Engineer: The target is a phage tail protein from Pseudomonas.

Target sequence: MRIWGADGALQIDENSFTIRVALSTLVTFEAGAAKGSQDFAVPGVGPGNGTAIVIPIGPYSASQTQFETEMLDGVARVYNHTRTYASSFRSSGTMRLIVMRWS

Starting minibinder: SIRKLNLDLEGFSEEDQLEVGGFVIDGMLLFMNDEEREELLEQVRASERIQEMMKAYRKGRDTFAREALKLGRKMYKAFMQ

Backbone model:
Amino acid sequence: MRIWGADGALQIDENSFTIRVALSTLVTFEAGAAKGSQDFAVPGVGPGNGTAIVIPIGPYSASQTQFETEMLDGVARVYNHTRTYASSFRSSGTMRLIVMRWS
Amino acid sequence: SIRKLNLDLEGFSEEDQLEVGGFVIDGMLLFMNDEEREELLEQVRASERIQEMMKAYRKGRDTFAREALKLGRKMYKAFMQ
């Protein structure tokens, strides 16, 4: 859904907030992998104009909730663990990385 | 009053569009006060497409509460600026 300016201006109206998907891809961490991360290039997207999430593929598994995402300048980073806890468990499996942007 | 929300999800499967759209909307609603929430819900009521997205998201929401909170906080801040 989009809004056009009345006088032939830009497709984007400043009174509107448009969210676009910049990347949708699968992320896999093998069982037994060391704690780590994978980077996905997303040119033009950073912490100021976008965000990254992971969502399930098919049936839910509670063990998959341990993936964590970080939005960096031009890169979405996915971790197989929760960074805020040194003793966090490693996760494994495949999830879908979605990076969204609003400008 | 709040801005008009647009979700430009072309290029993705129908199922992905519904799920991601629902994530965005339900996540933002978690952080809105009553007035902001009512204004956004007026937009939801005006769009059958957005209503489909919210139905699809609620089906899967329990599995990713943490992701929904993360998304909702960031989207709410961006949306309300």

Analyst: All structures and binding changes here are computed predictions, not laboratory measurements.

Engineer: Do the binder mutations L5->V and R66->E give better affinity than the starting design has?

Analyst: No, poorer predicted affinity. Binder L5, in the strand, rests against target F17, and binder R66, in helix 3, hydrogen-bonds to the backbone of target F67. The variant has no reliable modelled placement, so its contacts cannot explain the loss.

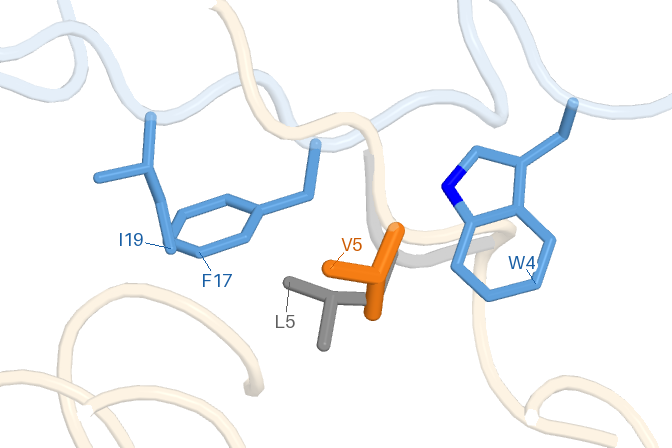
Binder L5->V near target W4, F17 and I19, with the old side chain gray, the new one orange and target residues blue. Here and below, any dashes link polar atoms that lie close in one sampled model; only those that persist from model to model count as bonds in the text.

Engineer: Do R3->K and N6->R make this a better binder?

Analyst: No, it is predicted to be about the same, so the start remains the running best. In the binder's opening loop, K3 keeps target N15 and F17 but loses S16. In the strand, R6 gives up a hydrogen bond to target T18 while preserving the backbone pairing with target F17 and I19.

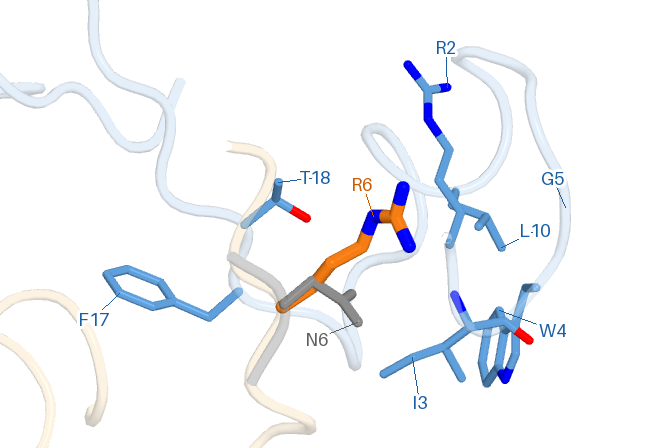
Binder N6->R beside target L10, F17 and T18.

Engineer: Describe the change in predicted affinity from R3->E, N6->W and F64->M.

Analyst: It falls steeply. Originally, binder R3 lies along target N15 to F17, binder N6 bonds to target T18, and F64 in helix 3 meets target P56 and M95. The new complex is too uncertain to interpret, and no single mutation can be blamed.

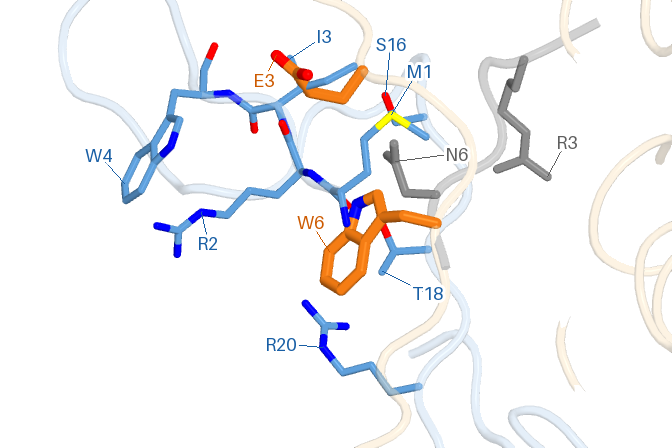
Binder N6->W and R3->E, overlaid on the earlier design's pose, near target W4, S16, T18 and R20.

Engineer: Quick check on R3->H with F12->H: gain, loss, or wash?

Analyst: A predicted loss, with no dependable binding arrangement. Both are binder loop positions, R3 touching target N15 to F17 and F12 touching target V21 and S24. The more polar histidine may suit that valine poorly, though its effect is not isolated.

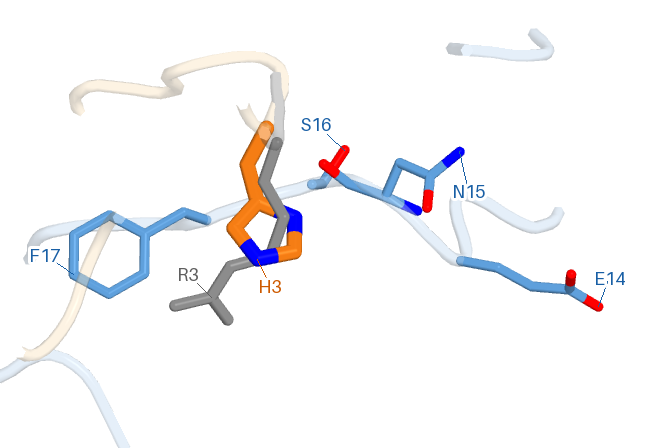
Binder R3->H beside target N15, S16 and F17.

Engineer: Does the E67->R variant bind less well than the running best?

Analyst: Yes, less well in the prediction. Binder E67, in helix 3, sits against target I53 and V54 and hydrogen-bonds to the V54 backbone. Arginine is longer and cannot accept such a bond, a possible cause, although where this variant sits is unclear.

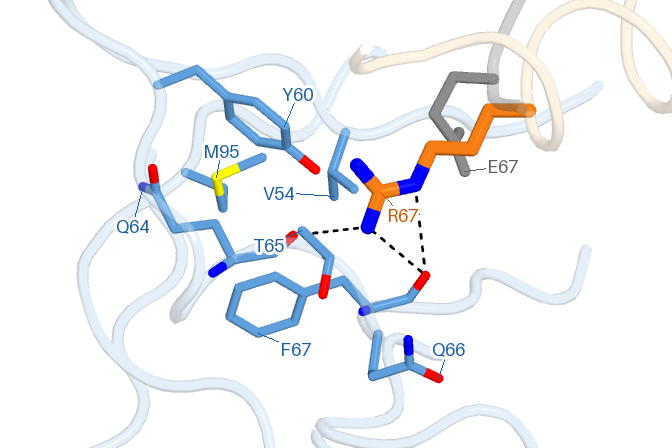
Binder E67->R near target V54, Q66 and F67.

Engineer: Does E19->L do anything to binding at all?

Analyst: Yes, it strengthens predicted binding and becomes the running best. Binder position 19, in helix 1, touches target I55 before and after. Leucine probably suits that hydrophobic side chain better than a carboxylate, which is costly to shield from water. Elsewhere, binder K4 gains a salt bridge with target D13.

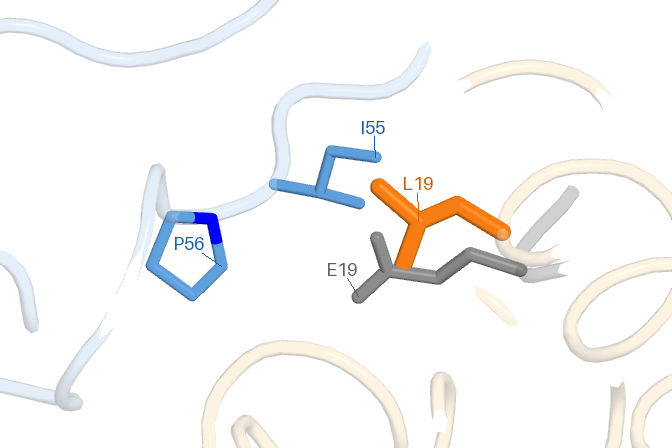
Binder E19->L beside target I55 and P56.

Engineer: Do N6->R and F79->M improve affinity over the running best?

Analyst: No, predicted affinity is poorer. Binder R6 retains the backbone pairing but loses the asparagine's packing against target L10 and Q11. In helix 3, M79 touches target M1 and F17 just as phenylalanine does. Either mutation could contribute.

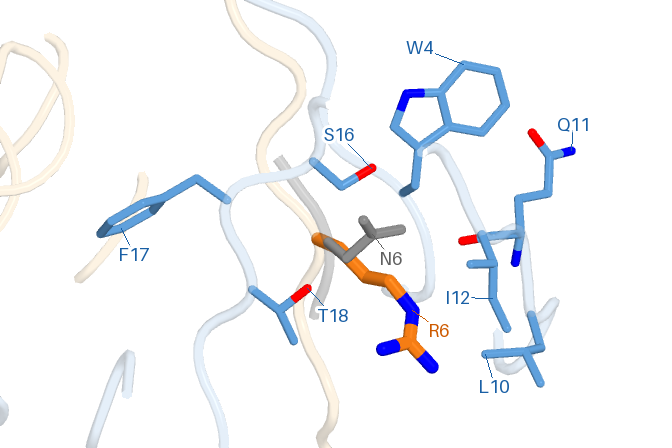
Binder N6->R near target L10, Q11 and T18.

Engineer: Do I2->L, N6->R and T63->A make a better binder?

Analyst: No, a worse one by prediction. Binder loop residue 2 only grazes target N15 either way, and A63 in helix 3 still meets target Y60. Binder R6 trades target L10 and Q11 for S16, the clearest local change, though not an isolated cause.

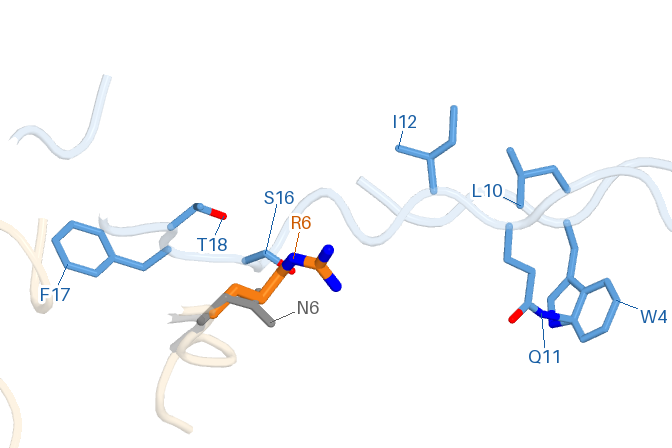
Binder N6->R among target L10, Q11, S16 and T18.

Engineer: How does predicted affinity respond to T63->F with L71->A?

Analyst: It rises, and both helix 3 mutations join the running best. Binder F63 keeps target Y60, plausibly offering that ring more surface than threonine does. The smaller A71 keeps target T51 but releases target M100, which binder F23 now reaches. The credit belongs to the pair.

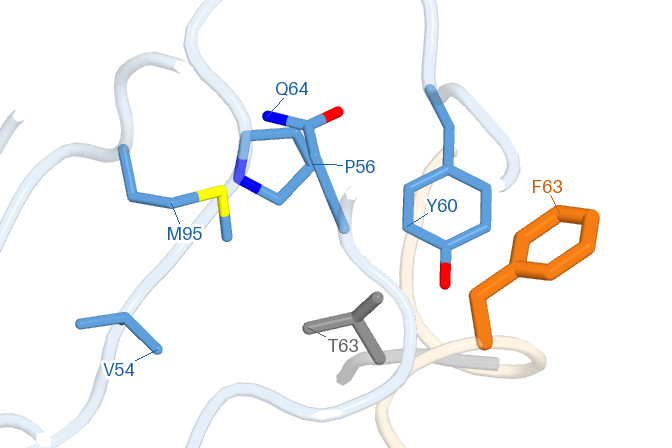
Binder T63->F near target P56, Y60 and M95.

Engineer: N6->R alone: gain, loss, or wash?

Analyst: A computed loss. The strand pairing survives, but binder R6 loses target L10 and Q11, including a hydrogen bond, and approaches the positive target R20. Lost contacts and repulsion may both matter here. Context probably counts too, since this mutation with R3->K is about neutral on the starting design.

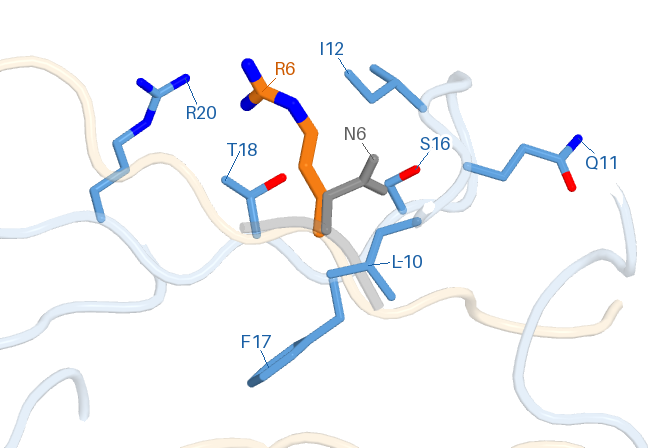
Binder N6->R near target Q11, I12, T18 and R20.

Engineer: Does the variant with N6->G and E39->L bind less well than the running best?

Analyst: Yes, it is predicted to. Binder G6 keeps the backbone bonds but has no side chain for target L10, Q11 and T18. In helix 2, L39 loses the glutamate's hydrogen bond and packing with target M1. Both mutations remove contacts, so both may cost something.

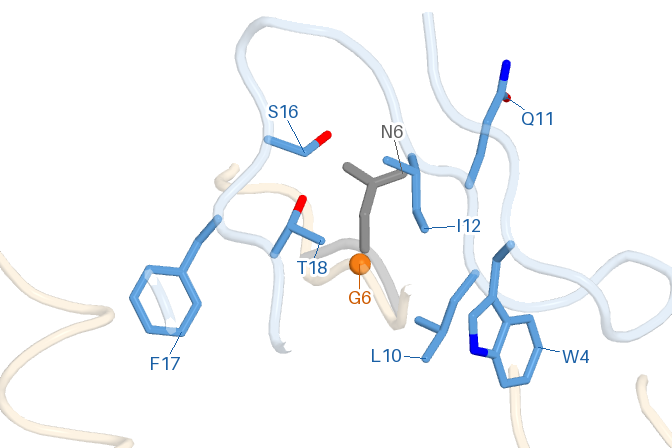
Binder N6->G beside target L10, Q11 and T18.

Engineer: Do M32->W, F63->I and K74->W affect binding at all?

Analyst: Yes, they greatly weaken it in the prediction. Binder loop residue 32 still touches target M1, and binder I63 still touches target Y60. In helix 3, K74 hydrogen-bonds to the backbones of target P47 and G50. Tryptophan spreads onto target I19, T51 and M100 but loses the P47 bond. Broader contact may not replace the lysine's polar fit, though the other mutations cloud that reading.

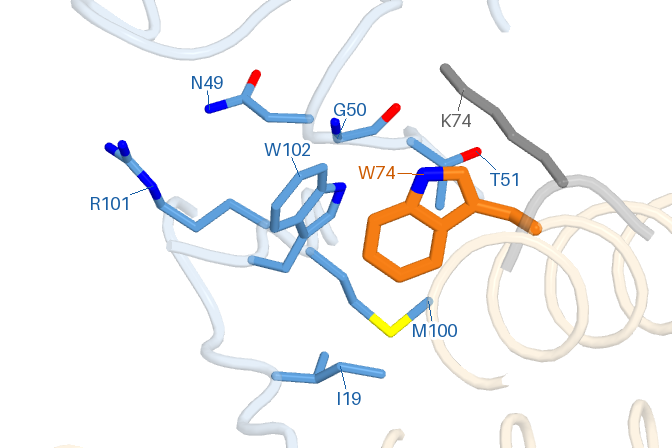
Binder K74->W among target I19, G50, T51, M100 and W102.

Engineer: Do K4->N and A71->T give better affinity than the running best has?

Analyst: No, poorer computed affinity. In the binder's strand, N4 gains a hydrogen bond to target W4 but forfeits the salt bridge with target D13. Binder T71 adds a hydrogen bond to target T51. These gains apparently fail to cover the losses, which include backbone bonds to target M1.

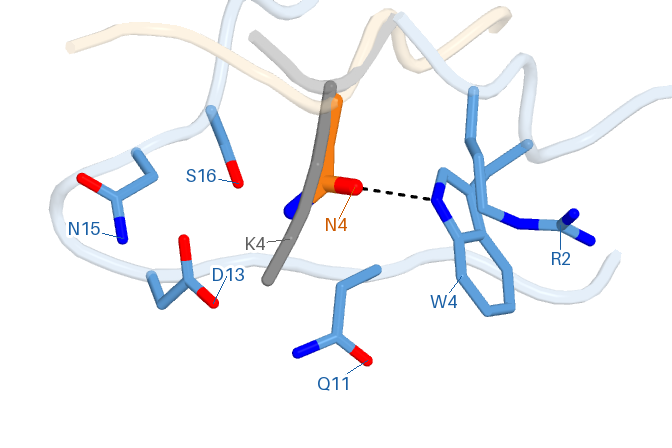
Binder K4->N near target W4, Q11, D13 and S16.

Engineer: Is the binder better with D16->H and K74->F?

Analyst: No, it is predicted to be much worse. In helix 1, D16 has a salt bridge with target R96 and a hydrogen bond to target S24. Histidine loses both, though it hydrogen-bonds to that arginine. Binder F74 keeps target W102 but cannot bond to the backbones of target P47 and G50. Losing charged anchors at both sites is a plausible explanation.

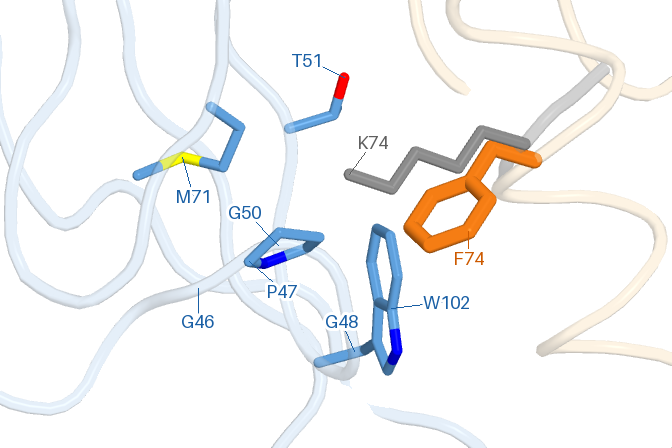
Binder K74->F near target P47, G50 and W102.

Engineer: Describe what F12->L and E67->Q do to predicted affinity.

Analyst: It rises sharply, making this the running best. Binder L12 keeps target V21 and adds I98. Binder E67 by now sits near the negative target E68, whereas neutral Q67 lies against target I53 and hydrogen-bonds to target Q66 and the V54 backbone. Relieved repulsion and better hydrophobic fit may both help, but the binder also shifts on the target, so neither mutation takes sole credit.

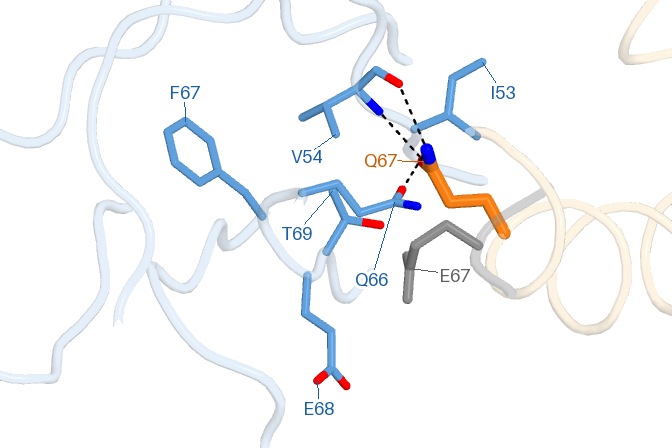
Binder E67->Q near target I53, V54, Q66 and E68.

Engineer: Is R3->E with D62->F a gain, a loss, or a wash?

Analyst: A modelled loss. Binder E3 makes backbone bonds with target R2 and N15, replacing the arginine's packing against target N15 and F17 and its bond to target S16. In helix 3, F62 loses the aspartate's contact with target A62, so the added ring has no lasting partner on the target.

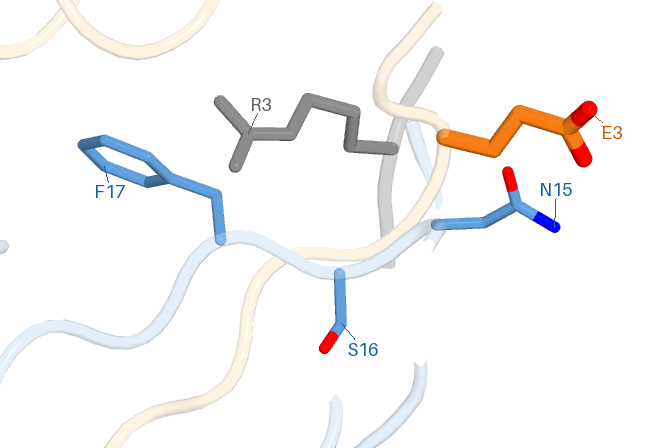
Binder R3->E beside target N15, S16 and F17.

Engineer: Does the variant with K4->M and L12->F bind less well than the running best?

Analyst: Yes, far less well by prediction. Binder M4 preserves the backbone pairing and adds contact with target W4. Binder F12 keeps target V21 but exchanges I98 for S24, and the binder moves. This fits a preference for leucine at 12, without separating it from the methionine's effect.

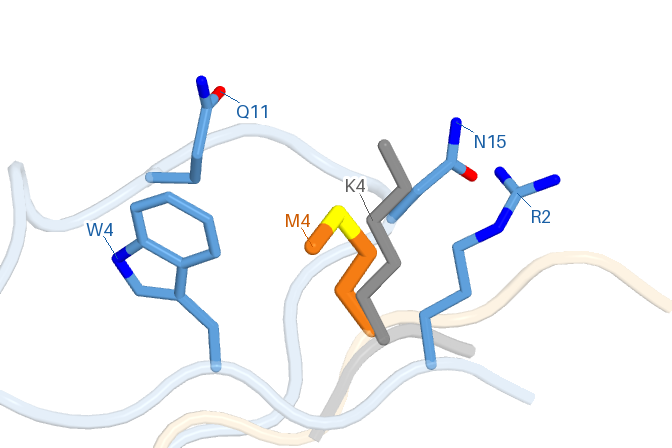
Binder K4->M near target R2, W4, Q11 and N15.

Engineer: Do K59->E and F64->Y do anything to binding?

Analyst: Yes, they weaken predicted binding. In helix 3, position 59 loses a faint contact with target Y60, while Y64 meets target I55 and P56 as phenylalanine does. Those contacts explain little, although neighbouring binder F63 also loses its hold on target Q66.

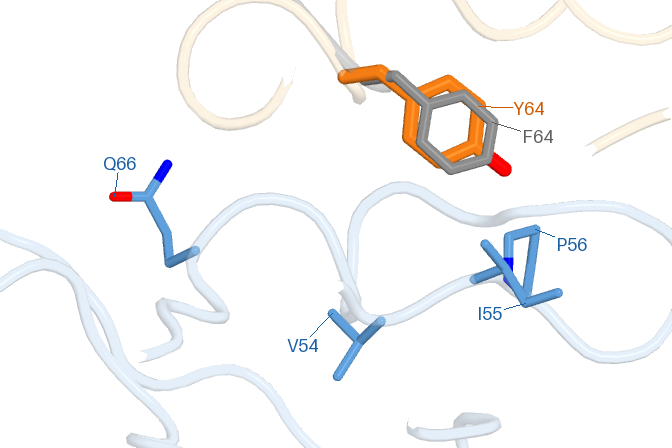
Binder F64->Y near target I55, P56 and Q66.

Engineer: Do D8->E, I50->Y and G60->R give better affinity than the running best has?

Analyst: Yes, better predicted affinity, and all three are kept. In the binder's strand, E8 retains the salt bridge with target R20 and also reaches target T18. In helix 3, G60 scarcely meets target Y60, whereas R60 lies against target P56 and Y60 and bonds to the target G58 backbone. Binder position 50 has no stable target contact either way. Longer reach at 8 and 60 may explain the gain, but neither is isolated.

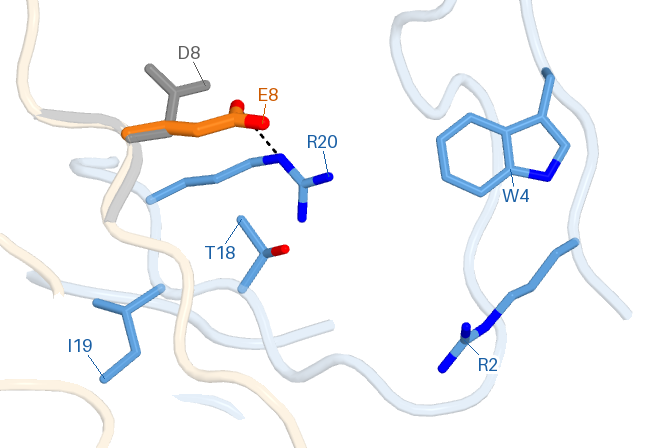
Binder D8->E beside target T18, I19 and R20.

Engineer: Which design is best overall?

Analyst: That last variant, which carries D8->E, F12->L, E19->L, I50->Y, G60->R, T63->F, E67->Q and L71->A. It is predicted to bind far better than the start, with a confidently modelled interface.

Final sequence: SIRKLNLELEGLSEEDQLLVGGFVIDGMLLFMNDEEREELLEQVRASERYQEMMKAYRKRRDFFARQALKAGRKMYKAFMQ

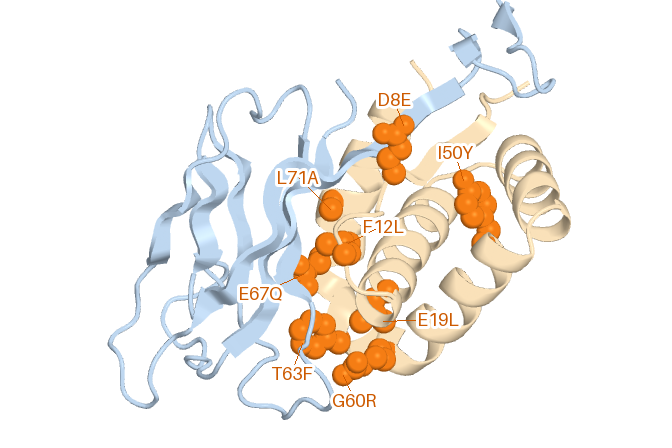
The whole final complex, with the target pale blue, the binder pale orange and side chains that differ from the start as orange spheres.

Engineer: What does this target want from a binder?

Analyst: The predictions favor a binder strand whose positions 4, 6 and 8 pair with the backbone of target N15, F17 and I19. They favor lysine at 4, asparagine at 6 and an acidic residue at 8 facing target R20, with arginine at 3 just ahead of the strand.

They also favor hydrophobic cover over target V21, I53, I55, P56, I98 and M100, supplied by binder L12, L19, V20, F23, V24 and F64. Leucine at 19 is the only gain shown by a lone mutation. Binder F63 and R60 meet target Y60, while binder M75, A78 and F79 cover the area around target F17 and W102.

Around that surface, the favored design has an acid at 16 for target R96, neutral glutamine at 67 for the target V54 backbone, a small alanine at 71, and lysine at 74 for the backbones of target P47 and G50.

The predictions argue against glutamate at binder position 19 and arginine at 67, and arginine at 6 never appears in an improved variant. Aromatic replacements for binder K74 and a return to phenylalanine at 12 also look unfavorable, though that evidence comes from combined mutations.